Biochemist: Which surface does this minibinder cover? The target is a putative transcriptional regulator from Pseudomonadota.

Target sequence: MSKPSVPWCSVSATVDVISGKWKPTILYYLKDQPRRFNELRRLTPYITQRMLTLQLRALENDGIISRTVLGQVPPSVEYAITDRGLTLAPLLDQMGDWGEAYVRRSEEGAAREDATAPTSTAGSAAPRS

Starting binder: PPPPTPEEEALIDRIYSAKEVIEVYQEELQALAASGADDEERRRELIANIAEQERILREAKAELQRRRRERARQ

A model of the two together, with the target as the first chain:
Amino acid sequence: MSKPSVPWCSVSATVDVISGKWKPTILYYLKDQPRRFNELRRLTPYITQRMLTLQLRALENDGIISRTVLGQVPPSVEYAITDRGLTLAPLLDQMGDWGEAYVRRSEEGAAREDATAPTSTAGSAAPRS
Amino acid sequence: PPPPTPEEEALIDRIYSAKEVIEVYQEELQALAASGADDEERRRELIANIAEQERILREAKAELQRRRRERARQ
């Protein structure tokens, strides 16, 4: 979503900032302390280096994190959440709560379906998907 | 493939950190050019710093490659 051609929505602005699989995770680790790229890489071992860089760049471009050169020999760059970025933490917590409840309802539905005795469909052990 | 040794990990870290520093300085150079600021001293400093980081990057990559080749022979 590059540019809205319709009336701007404040919820959409928030989604544009935090959307993506890894941005909330990165912000989770930055909310407590600044971190170097290699520290973030070790904290998120299943994110490729390329993907981590892209996510950090997007967050920086949106003003949510900052990037500071700490040293040149040896080279070192530190990422820190900004004051604006810190305001997202309670929102991310609320989204996490909603998502947990959503997944729980889905798991309860699946568990109820799995717990259905075979007597409701004689000779059929599992649904086809 | 075998996991990196601690020495190889340090080289990988240096490679990525040098790339990050280069990117920061290149963005600052671009901002100076776009703003029309006449800060020749800062521009020269950024160019020199980028060149040094590129040297560090090349050396770390070459050393990492050398260590990997040596381990492959063993």
């Amino acid at each position: 979503m590059s540019k809205p051609s319709v009336p701007w929505c404040s919820v959409s602005a928030t989604v544009d900032v935090i959307s993506g699989k890894w941005k909330p995770t990165i912000l989770y680790y930055l909310k407590d302390q600044p971190r170097r790229f290699n520290e973030l890489r070790r904290l998120t071992p299943y994110i490729t280096q390329r993907m981590l860089t892209l996510q950090l760049r997007a967050l920086e471009n949106d003003g949510i994190i900052s990037r500071t050169v700490l040293g040149q020999v040896p080279p070192s760059v530190e990422y820190a959440i900004t004051d604006r970025g810190l305001t997202l933490a309670p929102l991310l917590d609320q989204m996490g709560d909603w998502g947990e409840a959503y997944v729980r309802r889905s798991e309860e539905g699946a568990a109820r379906e799995d717990a259905t005795a075979p007597t409701s469909t004689a000779g059929s052990a599992a649904p086809r998907s | 493939p075998p996991p990196p040794t601690p020495e190889e990990e340090a080289l990988i870290d240096r490679i990525y950190s040098a790339k990050e520093v280069i990117e920061v300085y290149q963005e600052e150079l671009q901002a100076l050019a776009a703003s029309g600021a006449d800060d020749e001293e800062r521009r020269r400093e950024l160019i020199a710093n980028i060149a040094e980081q590129e040297r560090i990057l090349r050396e770390a990559k070459a050393e990492l490659q050398r260590r990997r080749r040596e381990r492959a022979r063993q």

Structural biologist: It covers an arginine-rich helical face and the neighboring strands and loop, including the target's Phe37, Val69, Pro75 and Val77. The binder's first helix supplies most of the contacts. All structures and binding effects here are computed; none are measured.

Biochemist: The first trial is Tyr25→Trp. This first-helix tyrosine rests against the target's Val69 and Gln72 and hydrogen-bonds to the latter. Does the variant bind better or worse?

Structural biologist: Neither; it is predicted to be about the same. Tryptophan touches both residues without the hydrogen bond, so that bond seems dispensable. The starting design remains the parent, the best so far, on which each mutation is made.

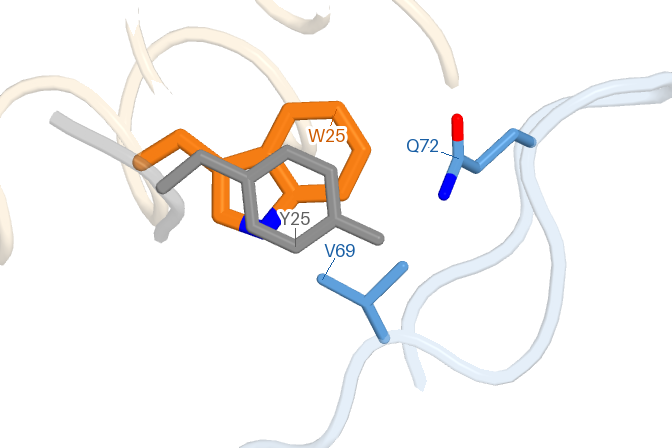
Tyr25→Trp beside the target's Val69 and Gln72, with the old side chain gray, the new one orange and target residues blue. Each close-up shows one of several predicted models, with close polar atoms joined by dashes; the text follows the consensus of the predictions, so the two can differ.

Biochemist: Binder Glu20 lies against the target's Phe37 and Val77. I need something at least as good as the parent. Does Glu20→Phe clear that bar?

Structural biologist: No, it is predicted to fall far short. The binder cannot be placed reliably, so the new contacts are unknown. Despite the hydrophobic neighbors, a rigid ring may not fit here.

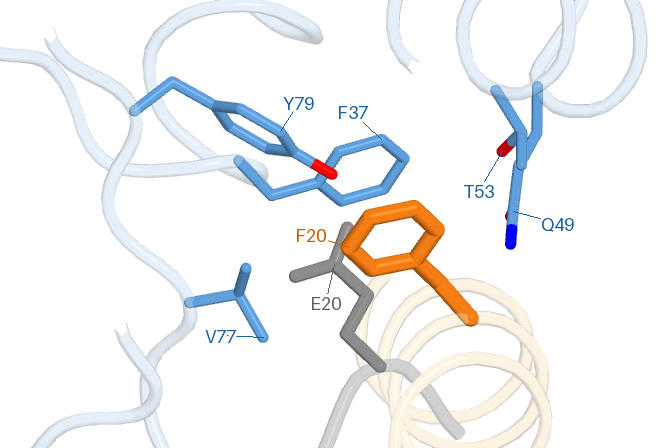
Glu20→Phe with the target's Phe37, Thr53, Val77 and Tyr79.

Biochemist: What do you expect from Ser17→Val? The serine hydrogen-bonds to the target's Asn38 and touches its Pro75.

Structural biologist: Binding is likely impaired, and the modelled arrangement becomes uncertain. Valine's branched side chain cannot hydrogen-bond, which may suit this partly polar spot poorly.

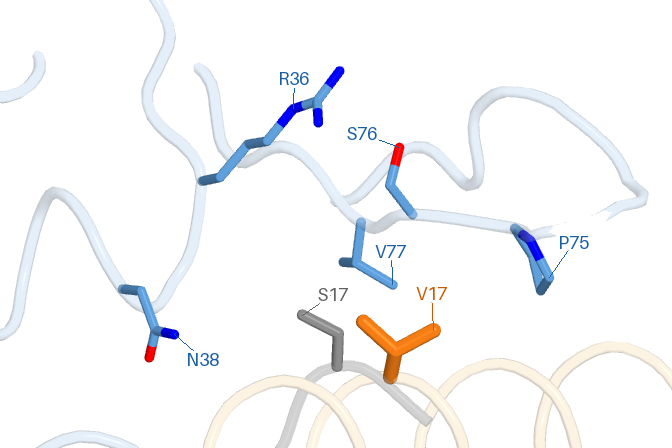
Ser17→Val near the target's Asn38, Pro75 and Ser76.

Biochemist: Binder Asp13 forms salt bridges with the target's Arg41 and Arg42, and meets its Asn38 through close contact and a backbone hydrogen bond. Does Asp13→Leu compromise recognition?

Structural biologist: Yes, predicted recognition suffers, and no dependable binding geometry emerges. A greasy side chain is probably unwelcome among these charged and polar groups.

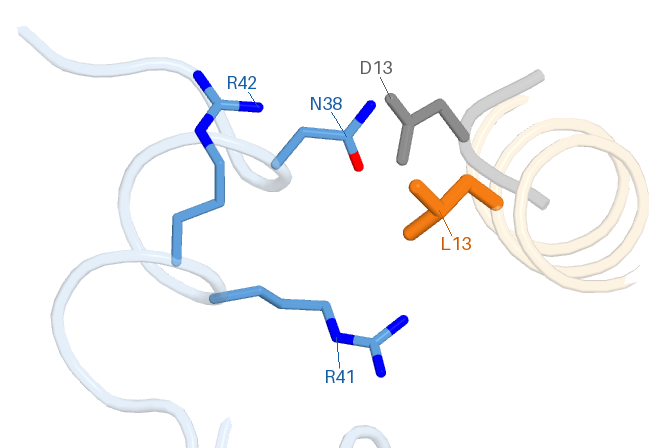
Asp13→Leu with the target's Asn38, Arg41 and Arg42.

Biochemist: Binder Val24 sits against the target's Arg67 and Val69. Is Val24→Glu a good idea or a bad one?

Structural biologist: A bad one; predicted binding drops. Glutamate makes a salt bridge with Arg67, but comes near the target's Glu60 and leaves Val69. Repulsion and lost nonpolar contact plausibly outweigh the new pairing.

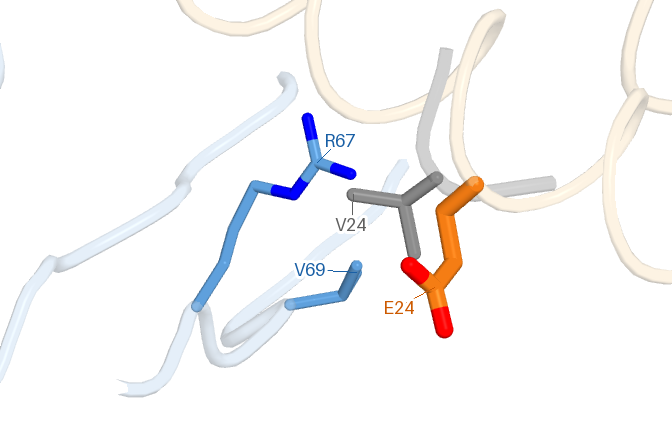
Val24→Glu beside the target's Arg67 and Val69.

Biochemist: Lys19 is in the binder's first helix but has no lasting contact with the target. Would Lys19→Leu bind better or worse?

Structural biologist: Predicted binding is about the same. Leucine does not engage the target either, which probably explains it, although binder contacts around the target's Pro75 rearrange.

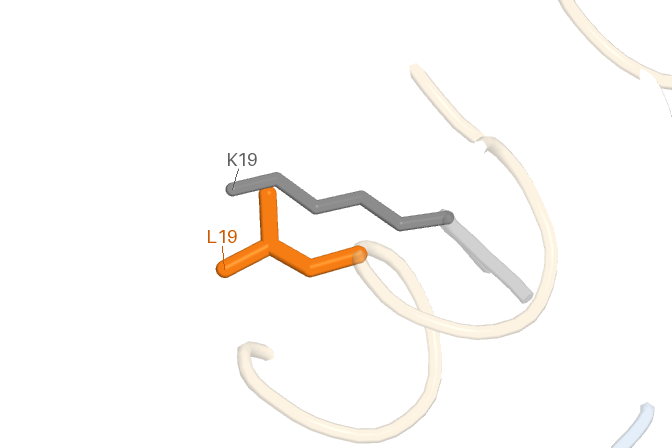
Lys19→Leu, with no target residue close enough to be drawn.

Biochemist: Binder Glu23 pairs with the target's Arg57 and Arg67. Is Glu23→Arg at least as good as the parent?

Structural biologist: Yes, it is predicted to match it. Both salt bridges go, and the arginine leans against the target's Thr53. Those bridges apparently add little, or the new contact compensates.

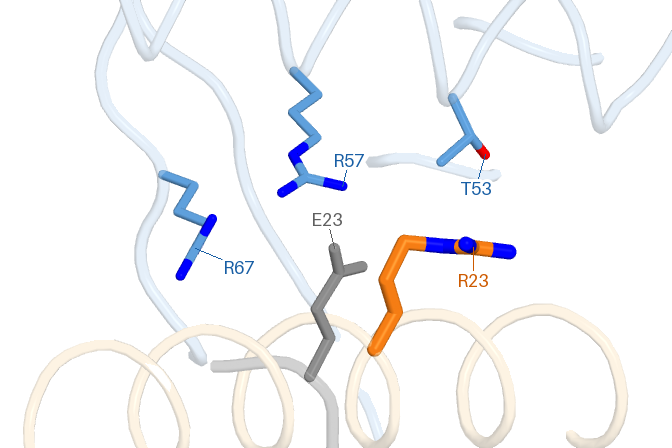
Glu23→Arg with the target's Thr53, Arg57 and Arg67.

Biochemist: Binder Val21 nestles among the target's Val69, Pro75 and Val77. What is the outlook for Val21→Glu?

Structural biologist: Binding is likely to be severely impaired, with no trustworthy placement of the binder. Burying a charge in that hydrophobic patch is presumably costly.

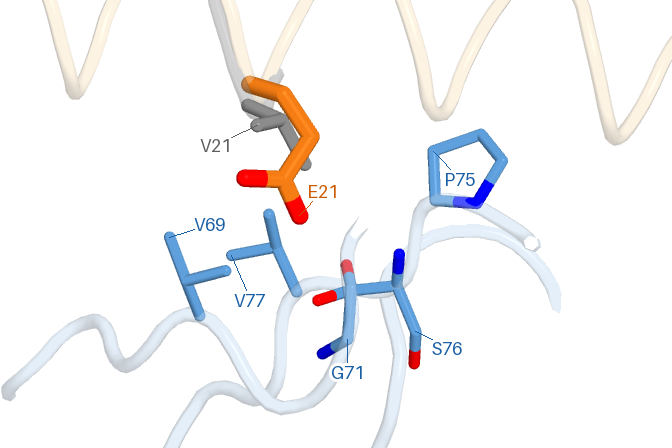
Val21→Glu laid onto the parent's pose, near the target's Val69, Pro75 and Val77.

Biochemist: Back to the aspartate that meets the target's Asn38, Arg41 and Arg42. Does Asp13→Ser compromise recognition?

Structural biologist: No, recognition is essentially unaffected in the prediction. Serine keeps the backbone hydrogen bond to Asn38 and hydrogen-bonds to Arg41. Taken with leucine, this suggests that a small polar side chain matters more than the charge.

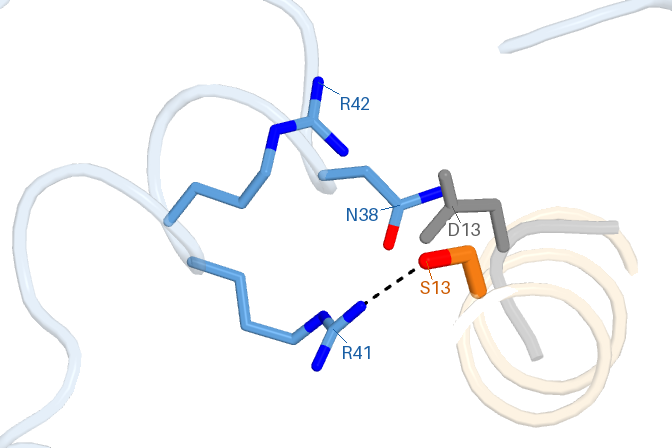
Asp13→Ser with the target's Asn38, Arg41 and Arg42.

Biochemist: Is Glu20→Trp a good idea, replacing the glutamate that lies against the target's Phe37 and Val77?

Structural biologist: No, predicted binding drops sharply, and the binder's position is unresolved. As with phenylalanine, an aromatic ring seems too bulky or too nonpolar for this site.

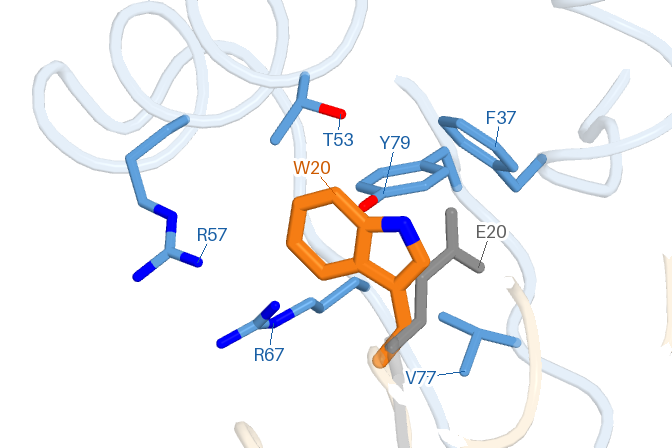
Glu20→Trp amid the target's Phe37, Arg57, Val77 and Tyr79.

Biochemist: Binder Arg14 touches the target's Pro75. Should I expect better or worse binding from Arg14→Lys?

Structural biologist: Neither; expect about the same. Lysine makes no persistent target contact and nearby contacts shuffle, so the arginine's contribution looks minor. The parent is still the starting design.

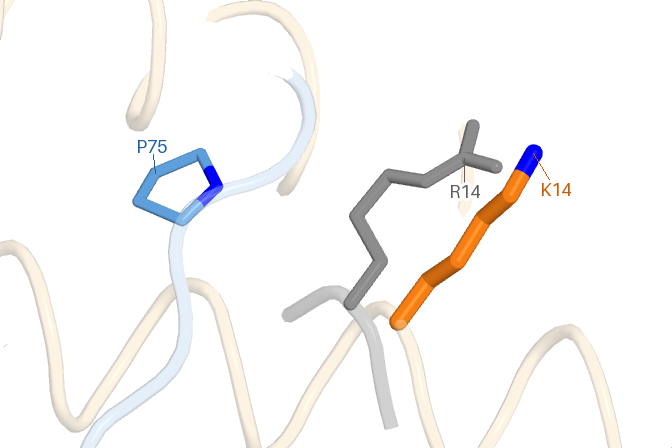
Arg14→Lys near the target's Pro75.

Biochemist: Binder Tyr16 rests against the target's Phe37 and Gln49. Does Tyr16→Ala reach the parent's level?

Structural biologist: Yes, and it is predicted to surpass it by far. Alanine touches the target's Arg41, and a backbone hydrogen bond forms with Gln49. Further along, binder Val21, Val24 and Glu27 gain contact with the target's Ser76, Val77 and Arg57, respectively, while binder residues 14, 17 and 18 ease off Pro75. Removing the ring may let the helix seat better. This variant becomes the parent.

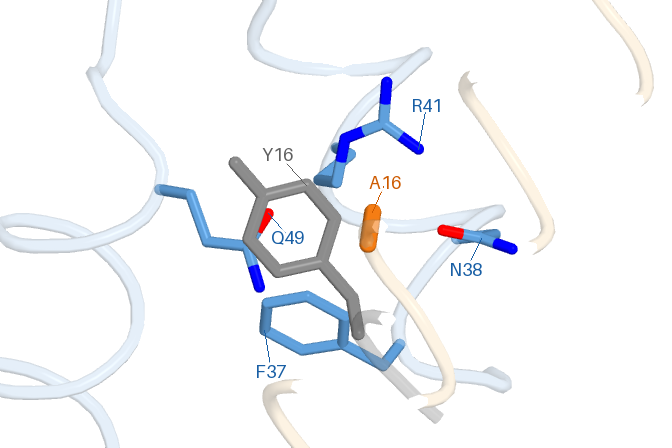
Tyr16→Ala with the target's Phe37, Arg41 and Gln49.

Biochemist: In this parent, Ser17 only grazes the target's Asn38, Pro75 and Ser76. What is expected of Ser17→Asp?

Structural biologist: Binding is likely comparable to the parent's. Aspartate hydrogen-bonds to Asn38, but that may only repay the cost of taking a charge partly out of water. The parent stays.

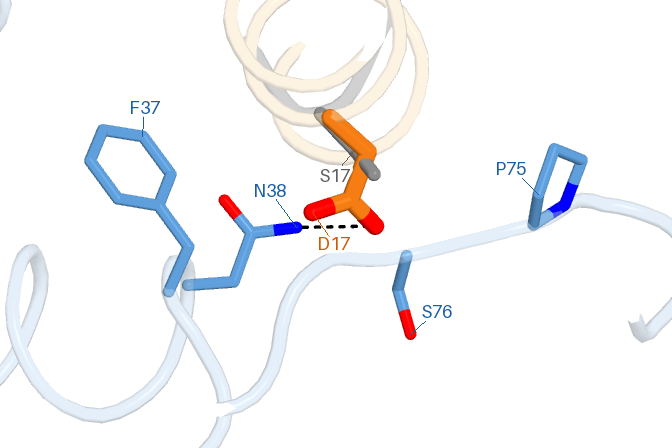
Ser17→Asp near the target's Asn38, Pro75 and Ser76.

Biochemist: Does Ser17→Asn, at that same loosely engaged serine, compromise recognition?

Structural biologist: No, predicted recognition improves. Asparagine hydrogen-bonds to the backbone of the target's Pro75 and lies against its Ser76. The amide can donate to a backbone carbonyl, which valine and charged aspartate cannot, and it reaches farther than serine. That may be its advantage. The new parent carries Tyr16→Ala + Ser17→Asn.

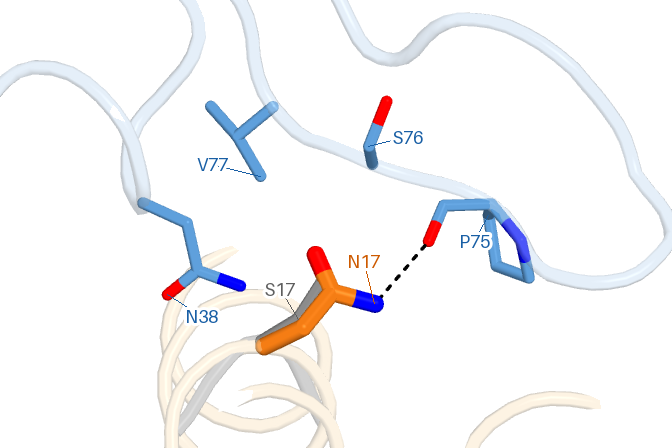
Ser17→Asn with the target's Asn38, Pro75 and Ser76.

Biochemist: Binder Glu20 now touches the target's Phe37 and Val77, hydrogen-bonds to its Thr53 and Tyr79, and forms a salt bridge with its Arg57. Good idea or bad to make Glu20→Gln?

Structural biologist: Bad; predicted affinity falls. Glutamine keeps its own hydrogen bonds and nonpolar contacts but loses the salt bridge. Binder Ala16 also loses its hydrogen bond to the target's Gln49. With the shape nearly unchanged, the charge seems to matter, and both aromatic replacements lack it too.

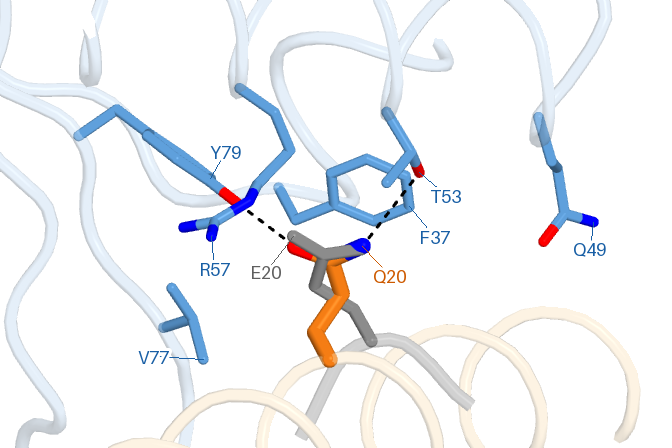
Glu20→Gln with the target's Phe37, Thr53, Arg57 and Tyr79.

Biochemist: Binder Glu27 lies along the target's Arg57 and forms salt bridges with it and Arg67. Is Glu27→Asp better or worse than the parent?

Structural biologist: Worse; modelled binding drops. Aspartate keeps both bridges but no longer lies along Arg57, and binder Glu20 loses its own bridge to that arginine. The longer side chain may hold Arg57 where both acids can reach it.

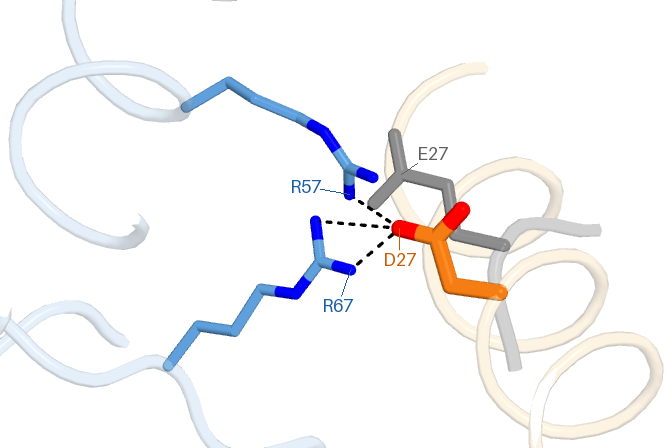
Glu27→Asp beside the target's Arg57 and Arg67.

Biochemist: Which design comes out best overall?

Structural biologist: Tyr16→Ala + Ser17→Asn. It is predicted to bind far better than the starting design, with a confidently modelled interface.

Final binder: PPPPTPEEEALIDRIANAKEVIEVYQEELQALAASGADDEERRRELIANIAEQERILREAKAELQRRRRERARQ

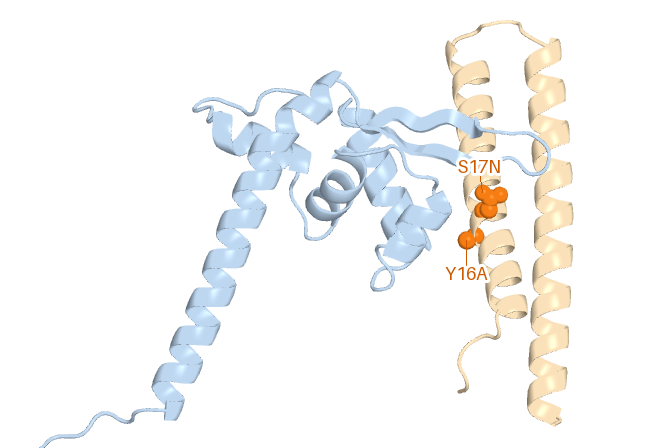
The whole final complex, with the target pale blue, the binder pale orange and the side chains that differ from the start as orange spheres.

Biochemist: So what does this target want from a binder?

Structural biologist: The predictions favor a helix that sits close, with small alanine at binder position 16 and asparagine at 17 reaching the backbone of the target's Pro75. They favor glutamates at 20 and 27, sharing the target's Arg57, and valines at 21 and 24 over its Pro75 and Val77. Position 13 suits a small polar residue such as aspartate or serine, while 14, 19, 23 and 25 each tolerate the mutation tried.

They disfavor a bulky tyrosine at 16, aromatic rings or a neutral amide at 20, a shorter acid at 27, hydrophobic side chains at 13 and 17, and acids at 21 and 24. Even on this arginine-rich surface, negative charge appears to help only where it fits.